Mutations in a minibinder against a Tannerella Rieske domain-containing protein

The binder covers a patch of strands and loops on a Rieske domain-containing protein from Tannerella, where a phenylalanine and several isoleucines lie among polar and charged side chains.

Target sequence: MRKKFYLILFAVFGWLACTEEHPILNYPVDLFLDTQFFDKNIRRGNNLGYQTYTIEDMRERPFEIRATGYGGVLVVRAFDEKCHAFDLACPHENDRAVLISVDQDCITATCPKCKTVYDIRNRNIVGVRIKGVGKFNLRQYPVHENGSKIIIRNY

Starting design, a helical minibinder of 67 residues: VAADLRRILRLLRRNPDLSDEVIANYMLYFGRAVRRYPSPEVRRYYEEFWRLYGGRPEVVRIVRELQ

Modelled complex:
């Protein structure tokens, strides 16, 4: 009973116990975005490589932006040219009003309160905490791309 | 591509306390970029990254493991 297999099994169960549920609740997300319009917007202006969608955006464009999660949705096109989607709420602060802000380099985003920094562009670490006091990565949402639409829906 | 590599280098210089694992993951992107987009500018940024971080044995080890 106290053999290598017991330690391996205990480590696996310990690993599962250490993967606590993400603090940002899985509120409904439903985005139905036009790929060409999205890609055009992230190549121009101040939002290089990303767009954000908040409740204000939903009010203005309810057919495309139907639900915006807990704090809002960050949609990025990472360096692998795939879309990834995350909640804007800082997982450390866990407050719908405390949102990460994309930094001027458009490579990272930072919580304005706890200063935890997340990568938002590198495929191996997109949405991962790279610096700071936060213990969790960004809350990620599933993304489906079919060539003409970017669909982000968690239900 | 070259602009993104420049931005990453600037990020790394501003954040000297990033872990070797994070640095190594950015290095992997530089390697892919220079292979896919082999311009003189991209190669120059790749060489600069190696000059700055190639002397960190843990960065090199992780890059080799993930390639």
């Amino acid at each position: 009973m106290r053999k290598k297999f017991y330690l391996i099994l205990f480590a696996v169960f310990g690993w599962l116990a250490c993967t606590e549920e993400h603090p940002i609740l899985n509120y409904p997300v439903d985005l139905f975005l036009d790929t060409q319009f999205f890609d055009k917007n992230i190549r121009r202006g101040n939002n290089l490589g990303y767009q954000t969608y908040t409740i204000e955006d939903m009010r203005e464009r309810p057919f495309e932006i139907r639900a915006t999660g807990y704090g809002g949705v960050l949609v990025v096109r990472a360096f692998d040219e795939k879309c990834h989607a995350f909640d804007l709420a800082c997982p450390h602060e866990n407050d719908r009003a405390v949102l990460i802000s994309v930094d001027q380099d458009c490579i990272t985003a930072t919580c304005p309160k706890c200063k935890t920094v997340y990568d938002i562009r590198n495929r191996n670490i997109v949405g991962v905490r790279i610096k700071g006091v936060g213990k969790f990565n960004l809350r990620q949402y599933p993304v489906h791309e079919n060539g003409s639409k970017i669909i982000i829906r968690n239900y | 591509v070259a602009a993104d590599l420049r931005r990453i280098l600037r990020l790394l210089r501003r954040n000297p306390d990033l872990s070797d694992e994070v640095i190594a993951n950015y290095m992997l992107y530089f390697g892919r970029a220079v292979r896919r987009y082999p311009s003189p500018e991209v190669r120059r940024y790749y060489e600069e990254f190696w000059r700055l971080y190639g002397g960190r044995p843990e960065v090199v080890r992780i890059v080799r493991e993930l390639q």

Every structure and outcome here is a computed prediction, not a laboratory measurement. Each mutant is made from, and compared with, the best design so far, called the incumbent.

With leucine in place of both Ile8 and Tyr29, the first mutant should, if tested, come out far behind the starting design. In the binder's first helix, Ile8 rests against target Phe79 and Ile107, and Tyr29 in the second helix also meets Phe79. The mutant cannot be placed reliably, which suggests that side-chain shape matters around Phe79.

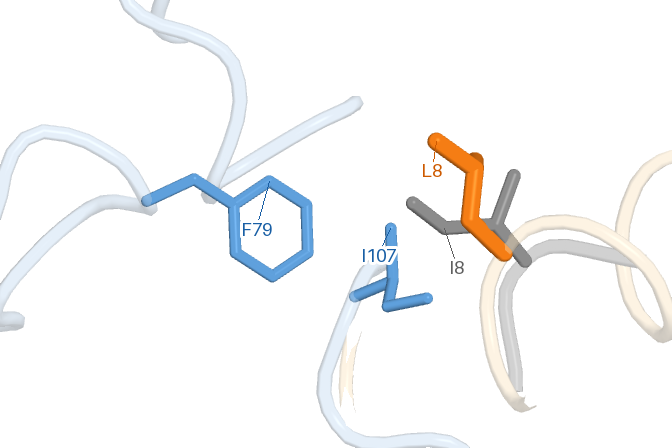
Leucine in place of Ile8 near target Phe79 and Ile107, with the old side chain gray, the new one orange and target residues blue. In every panel, a dashed line is a polar contact in that particular model; some don't hold up in repeat predictions, and the text doesn't count them.

The binder bearing leucine in place of both Asp4 and Asn25 is predicted to stick far worse than the incumbent. Asp4 touches target Phe79, while Asn25 hydrogen-bonds to target Asn122 and Asn124. No dependable binding mode emerges, perhaps partly because a leucine side chain cannot form hydrogen bonds.

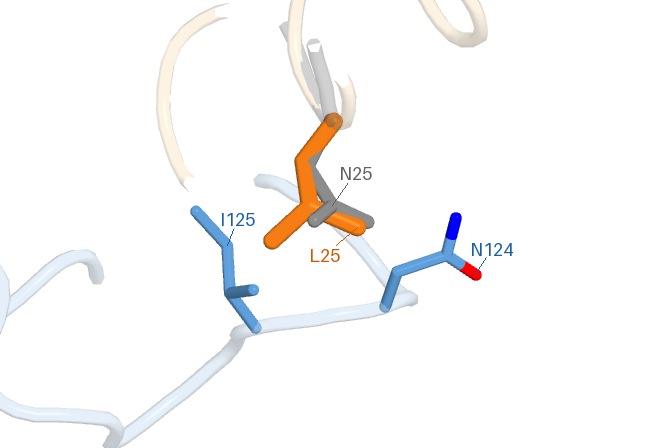
Leucine in place of Asn25, overlaid on the earlier pose near target Asn124 and Ile125.

Checked in silico, serine in place of Leu11 with tyrosine in place of Arg32 looks like a downgrade. Serine keeps target Ile107 and hydrogen-bonds to Asp105, but loses Thr108. Tyrosine removes a like-charge pairing with target Arg123 without finding a lasting partner. The loss of nonpolar bulk at position 11 may outweigh that relief.

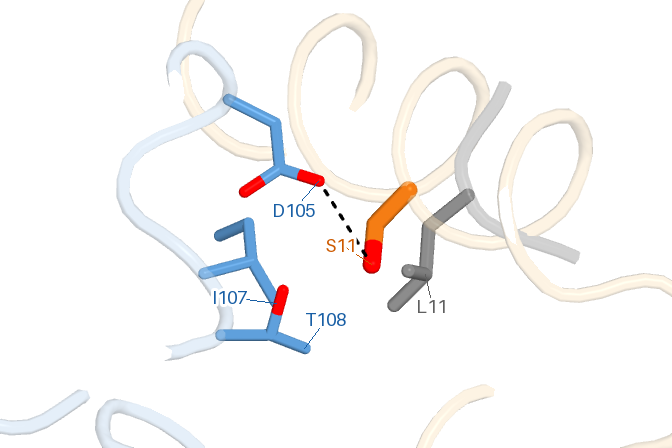
Serine in place of Leu11 near target Asp105, Ile107 and Thr108.

It would seem that tyrosine in place of Asn15 with glutamate in place of Arg32 leaves predicted affinity far higher. Loop position 15 trades a hydrogen bond to target Lys131 for packing across Val117, Ile130 and Lys131, and Glu32 turns repulsion from target Arg123 into a salt bridge. The pose shifts, drawing binder Arg7 and Ile8 off target Ile107. Both mutations plausibly help, and both are carried forward.

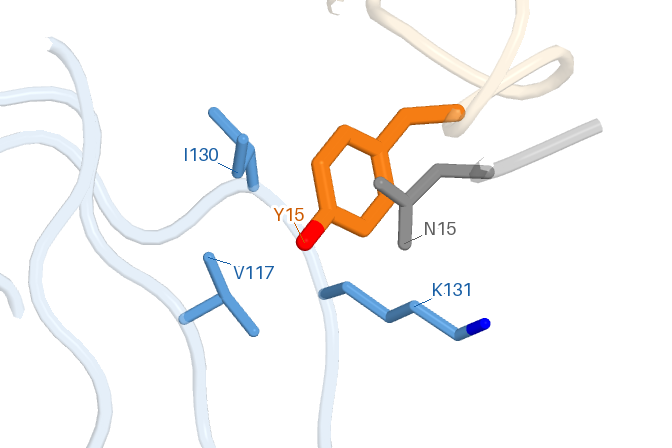
Tyrosine in place of Asn15 near target Val117, Ile130 and Lys131.

If proline in place of Leu11 with aspartate in place of Glu21 is tested, it should fall far behind the incumbent. Leu11 now only grazes the target, and Glu21 lies against target Ile125. The mutant finds no convincing placement, possibly because proline disrupts the first helix.

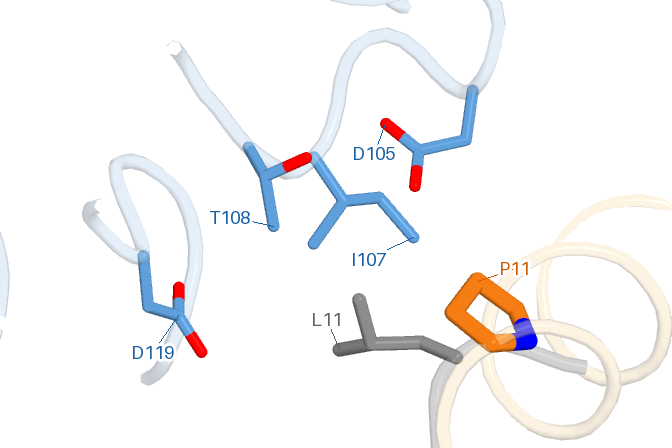
Proline in place of Leu11, overlaid on the earlier pose near target Ile107 and Thr108.

The binder bearing valine in place of Leu28 is expected to stick better, and it becomes the incumbent. Either side chain leans on target Arg123 from the second helix. That arginine gains a hydrogen bond with binder Asn25 and loses its salt bridge with Glu32, so the smaller valine may let it settle differently.

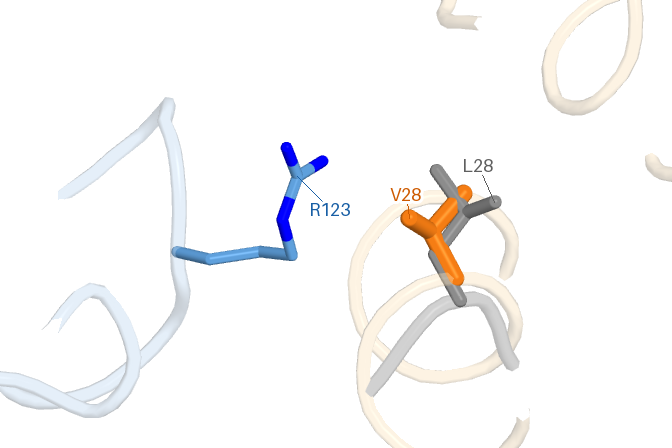
Valine in place of Leu28 near target Arg123.

In silico, proline in place of Asn25 with asparagine in place of Tyr26 looks like a large downgrade. Asn25 hydrogen-bonds to target Arg123 and Asn124, while Tyr26 touches target Phe79 and hydrogen-bonds to Asp119. No trustworthy pose remains. A distorted second helix, the missing ring or both could be responsible.

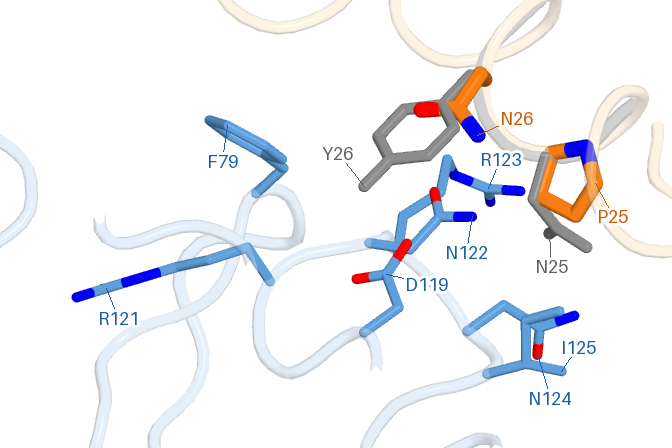
Proline in place of Asn25 and asparagine in place of Tyr26, overlaid on the earlier pose near target Phe79, Asp119, Arg123 and Asn124.

Isoleucine in place of Leu18 with methionine in place of Arg36 would seem to leave computed affinity about where it was. Loop position 18 still meets target Ile130. The salt bridge from Arg36 to target Glu81 disappears, while binder Leu11 gains target Thr108, so the bridge appears expendable. Neither mutation is kept.

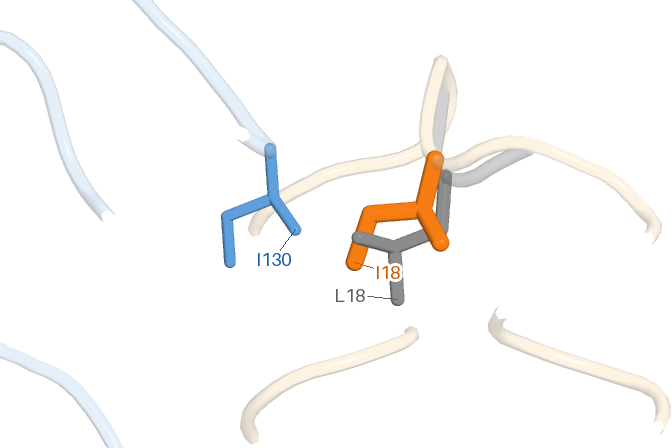
Isoleucine in place of Leu18 near target Ile130.

If tested, asparagine in place of Arg7 with leucine in place of Ile8 should finish far behind the incumbent. Position 7 moves from target Leu48 to Asp105, Leu8 keeps target Phe79 and adds Ile107, and binder Leu11 gains packing too. These contacts do not explain the decline.

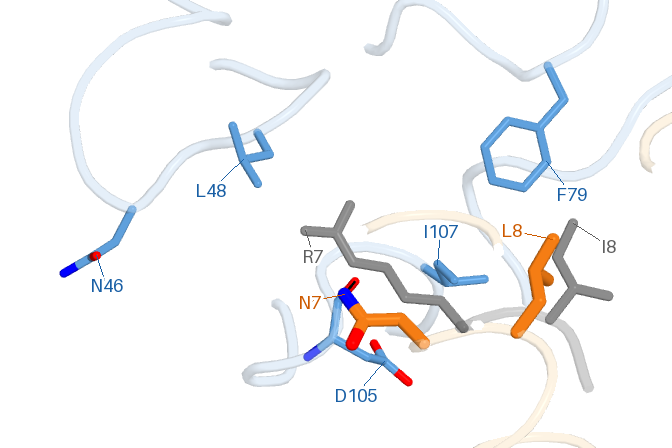
Asparagine in place of Arg7 and leucine in place of Ile8 near target Leu48, Phe79, Asp105 and Ile107.

The binder bearing tyrosine in place of Leu11 and isoleucine in place of Phe49 is modelled as sticking better, and both mutations are kept. Where leucine only brushes the surface, Tyr11 lies against target Ile107, Thr108 and Ile130 and hydrogen-bonds to Asp119. Binder Arg7 and Tyr26 gain hydrogen bonds, and the Glu32 salt bridge returns. Position 49, in the third helix, has no persistent target contact either way, so tyrosine is the likelier contributor, though its effect is not isolated.

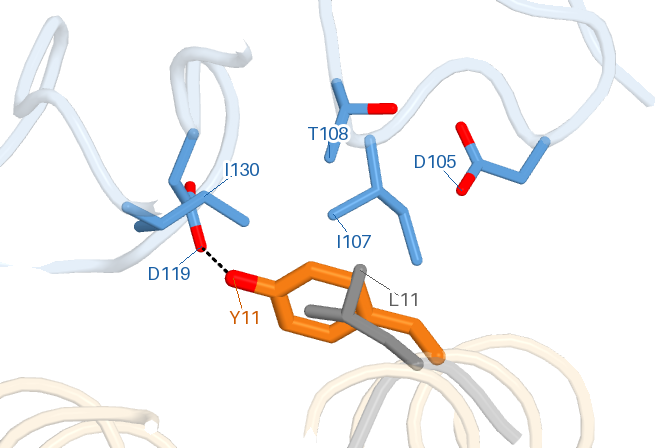
Tyrosine in place of Leu11 near target Ile107, Thr108, Asp119 and Ile130.

Assessed computationally, valine in place of Asp4 with aspartate in place of Asn25 looks like a downgrade. Val4 adds target Leu48 to its Phe79 contact, and Asp25 forms a salt bridge with target Arg123 while still hydrogen-bonding to that loop. Losses elsewhere may offset these gains: binder Arg7, Val28 and Arg36 let go of target Asn47, Arg123 and Glu81, respectively.

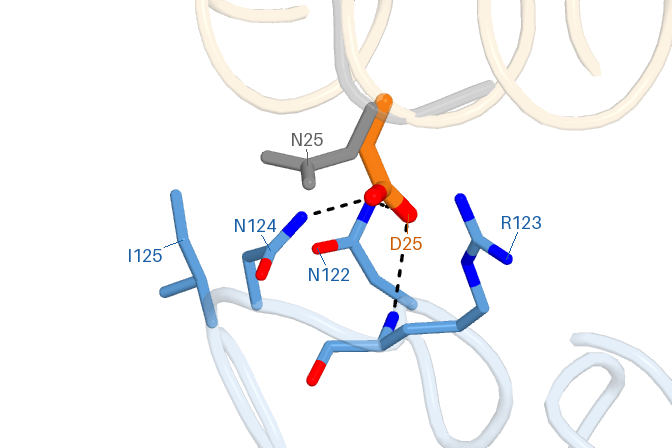
Aspartate in place of Asn25 near target Asn122, Arg123 and Asn124.

It would seem that asparagine in place of Tyr15 with leucine in place of Val28 leaves predicted affinity lower. Both restore starting residues. Leu28 still touches target Arg123, but Asn15 exchanges the ring's broad packing for a hydrogen bond to target Lys131. The result agrees with the earlier gains at these positions.

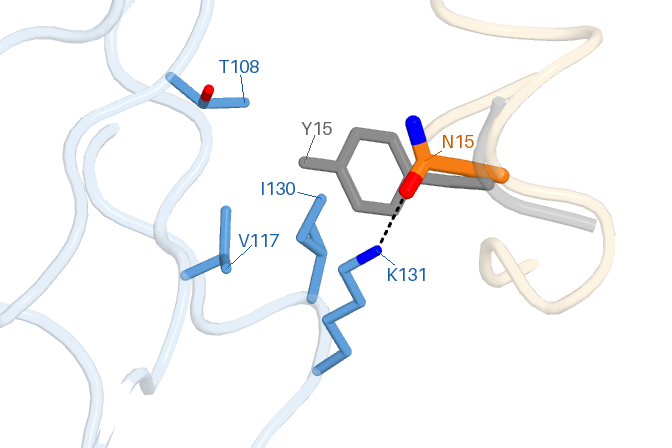
Asparagine in place of Tyr15 near target Val117, Ile130 and Lys131.

If glutamate in place of Val28 with aspartate in place of Glu32 is tested, it should come out about level with the incumbent, which stays. Asp32 preserves the salt bridge to target Arg123, but Glu28 scarcely reaches that arginine, which leaves binder Asn25 and meets Tyr29. Extra negative charge here appears to bring no net benefit.

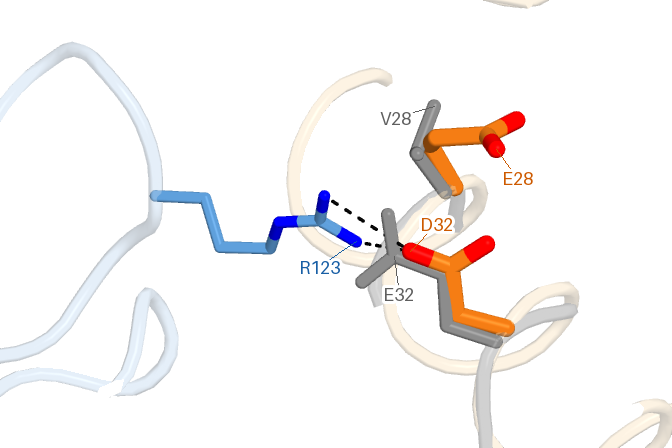
Glutamate in place of Val28 and aspartate in place of Glu32 near target Arg123.

The binder bearing arginine in place of Tyr15 is predicted to stick far worse. This mutation alone leaves the binder without a well-defined position. Arginine probably replaces the ring poorly against target Val117 and Ile130, and it would bring positive charge near Lys131.

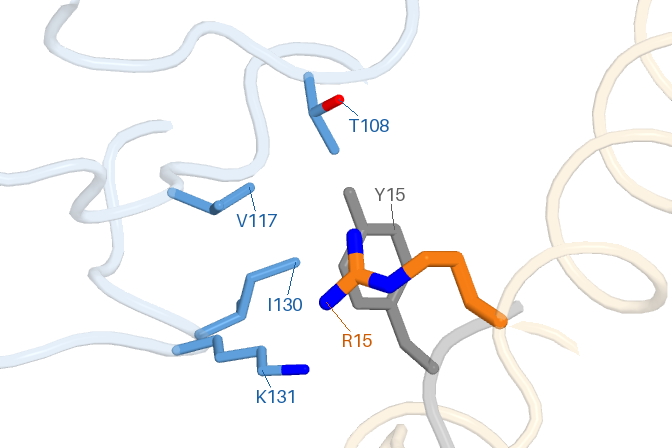
Arginine in place of Tyr15 near target Val117, Ile130 and Lys131.

Checked in silico, tryptophan in place of Arg14 with valine in place of Tyr29 looks like a large downgrade. Arg14 only skims target Asp105, whereas Tyr29 rests on target Phe79. No reliable complex forms, as in the earlier mutant lacking Tyr29. That ring may be important, although both mutants carry a second change.

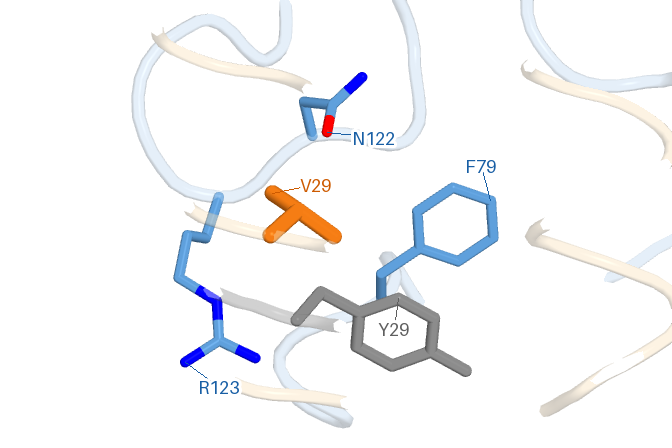
Valine in place of Tyr29 near target Phe79, Asn122 and Arg123.

Isoleucine in place of Val22 with leucine in place of Trp50 would seem to leave modelled affinity roughly unchanged, and neither is kept. Ile22 retains a backbone hydrogen bond to target Asn122 and adds packing with Ile125 and Val128. Position 50 has no stable target contact before or after. Loss of the hydrogen bond from binder Arg7 to target Asn47 may cancel any gain.

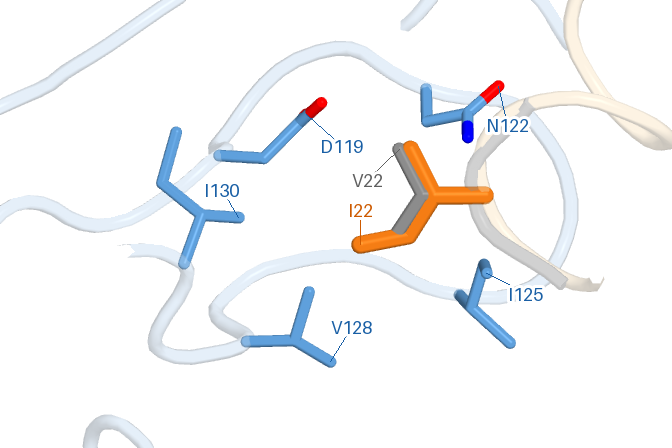
Isoleucine in place of Val22 near target Asn122, Ile125 and Val128.

The best design overall carries Tyr11, Tyr15, Val28, Glu32 and Ile49. It is predicted to bind far better than the starting design, with a confidently modelled interface.

Final sequence: VAADLRRILRYLRRYPDLSDEVIANYMVYFGEAVRRYPSPEVRRYYEEIWRLYGGRPEVVRIVRELQ

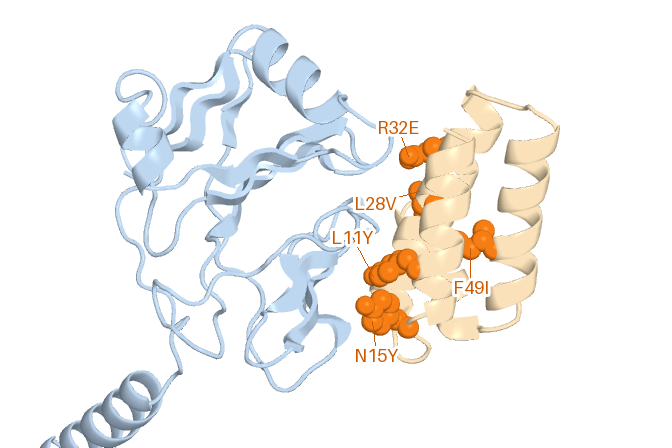
The final complex, with the target pale blue, the binder pale orange and side chains that differ from the start as orange spheres.

The predictions favor tyrosines at binder positions 11 and 15, covering the nonpolar surface around target Ile107, Val117 and Ile130, with Tyr11 and Tyr26 both hydrogen-bonding to target Asp119. They favor retaining binder Ile8, Tyr26 and Tyr29 around target Phe79, and meeting target Arg123 with asparagine at 25, a compact valine at 28 and an acidic side chain at 32. Binder positions 18 and 22 appear to tolerate isoleucine, and Arg36 seems optional. Because most mutations come in pairs, only the preferences for Val28 over leucine and Tyr15 over arginine are isolated. With that caution, the predictions argue against proline in the contacting helices, leucine at 8, positive charge at 15 or 32, and small side chains in place of the interface tyrosines.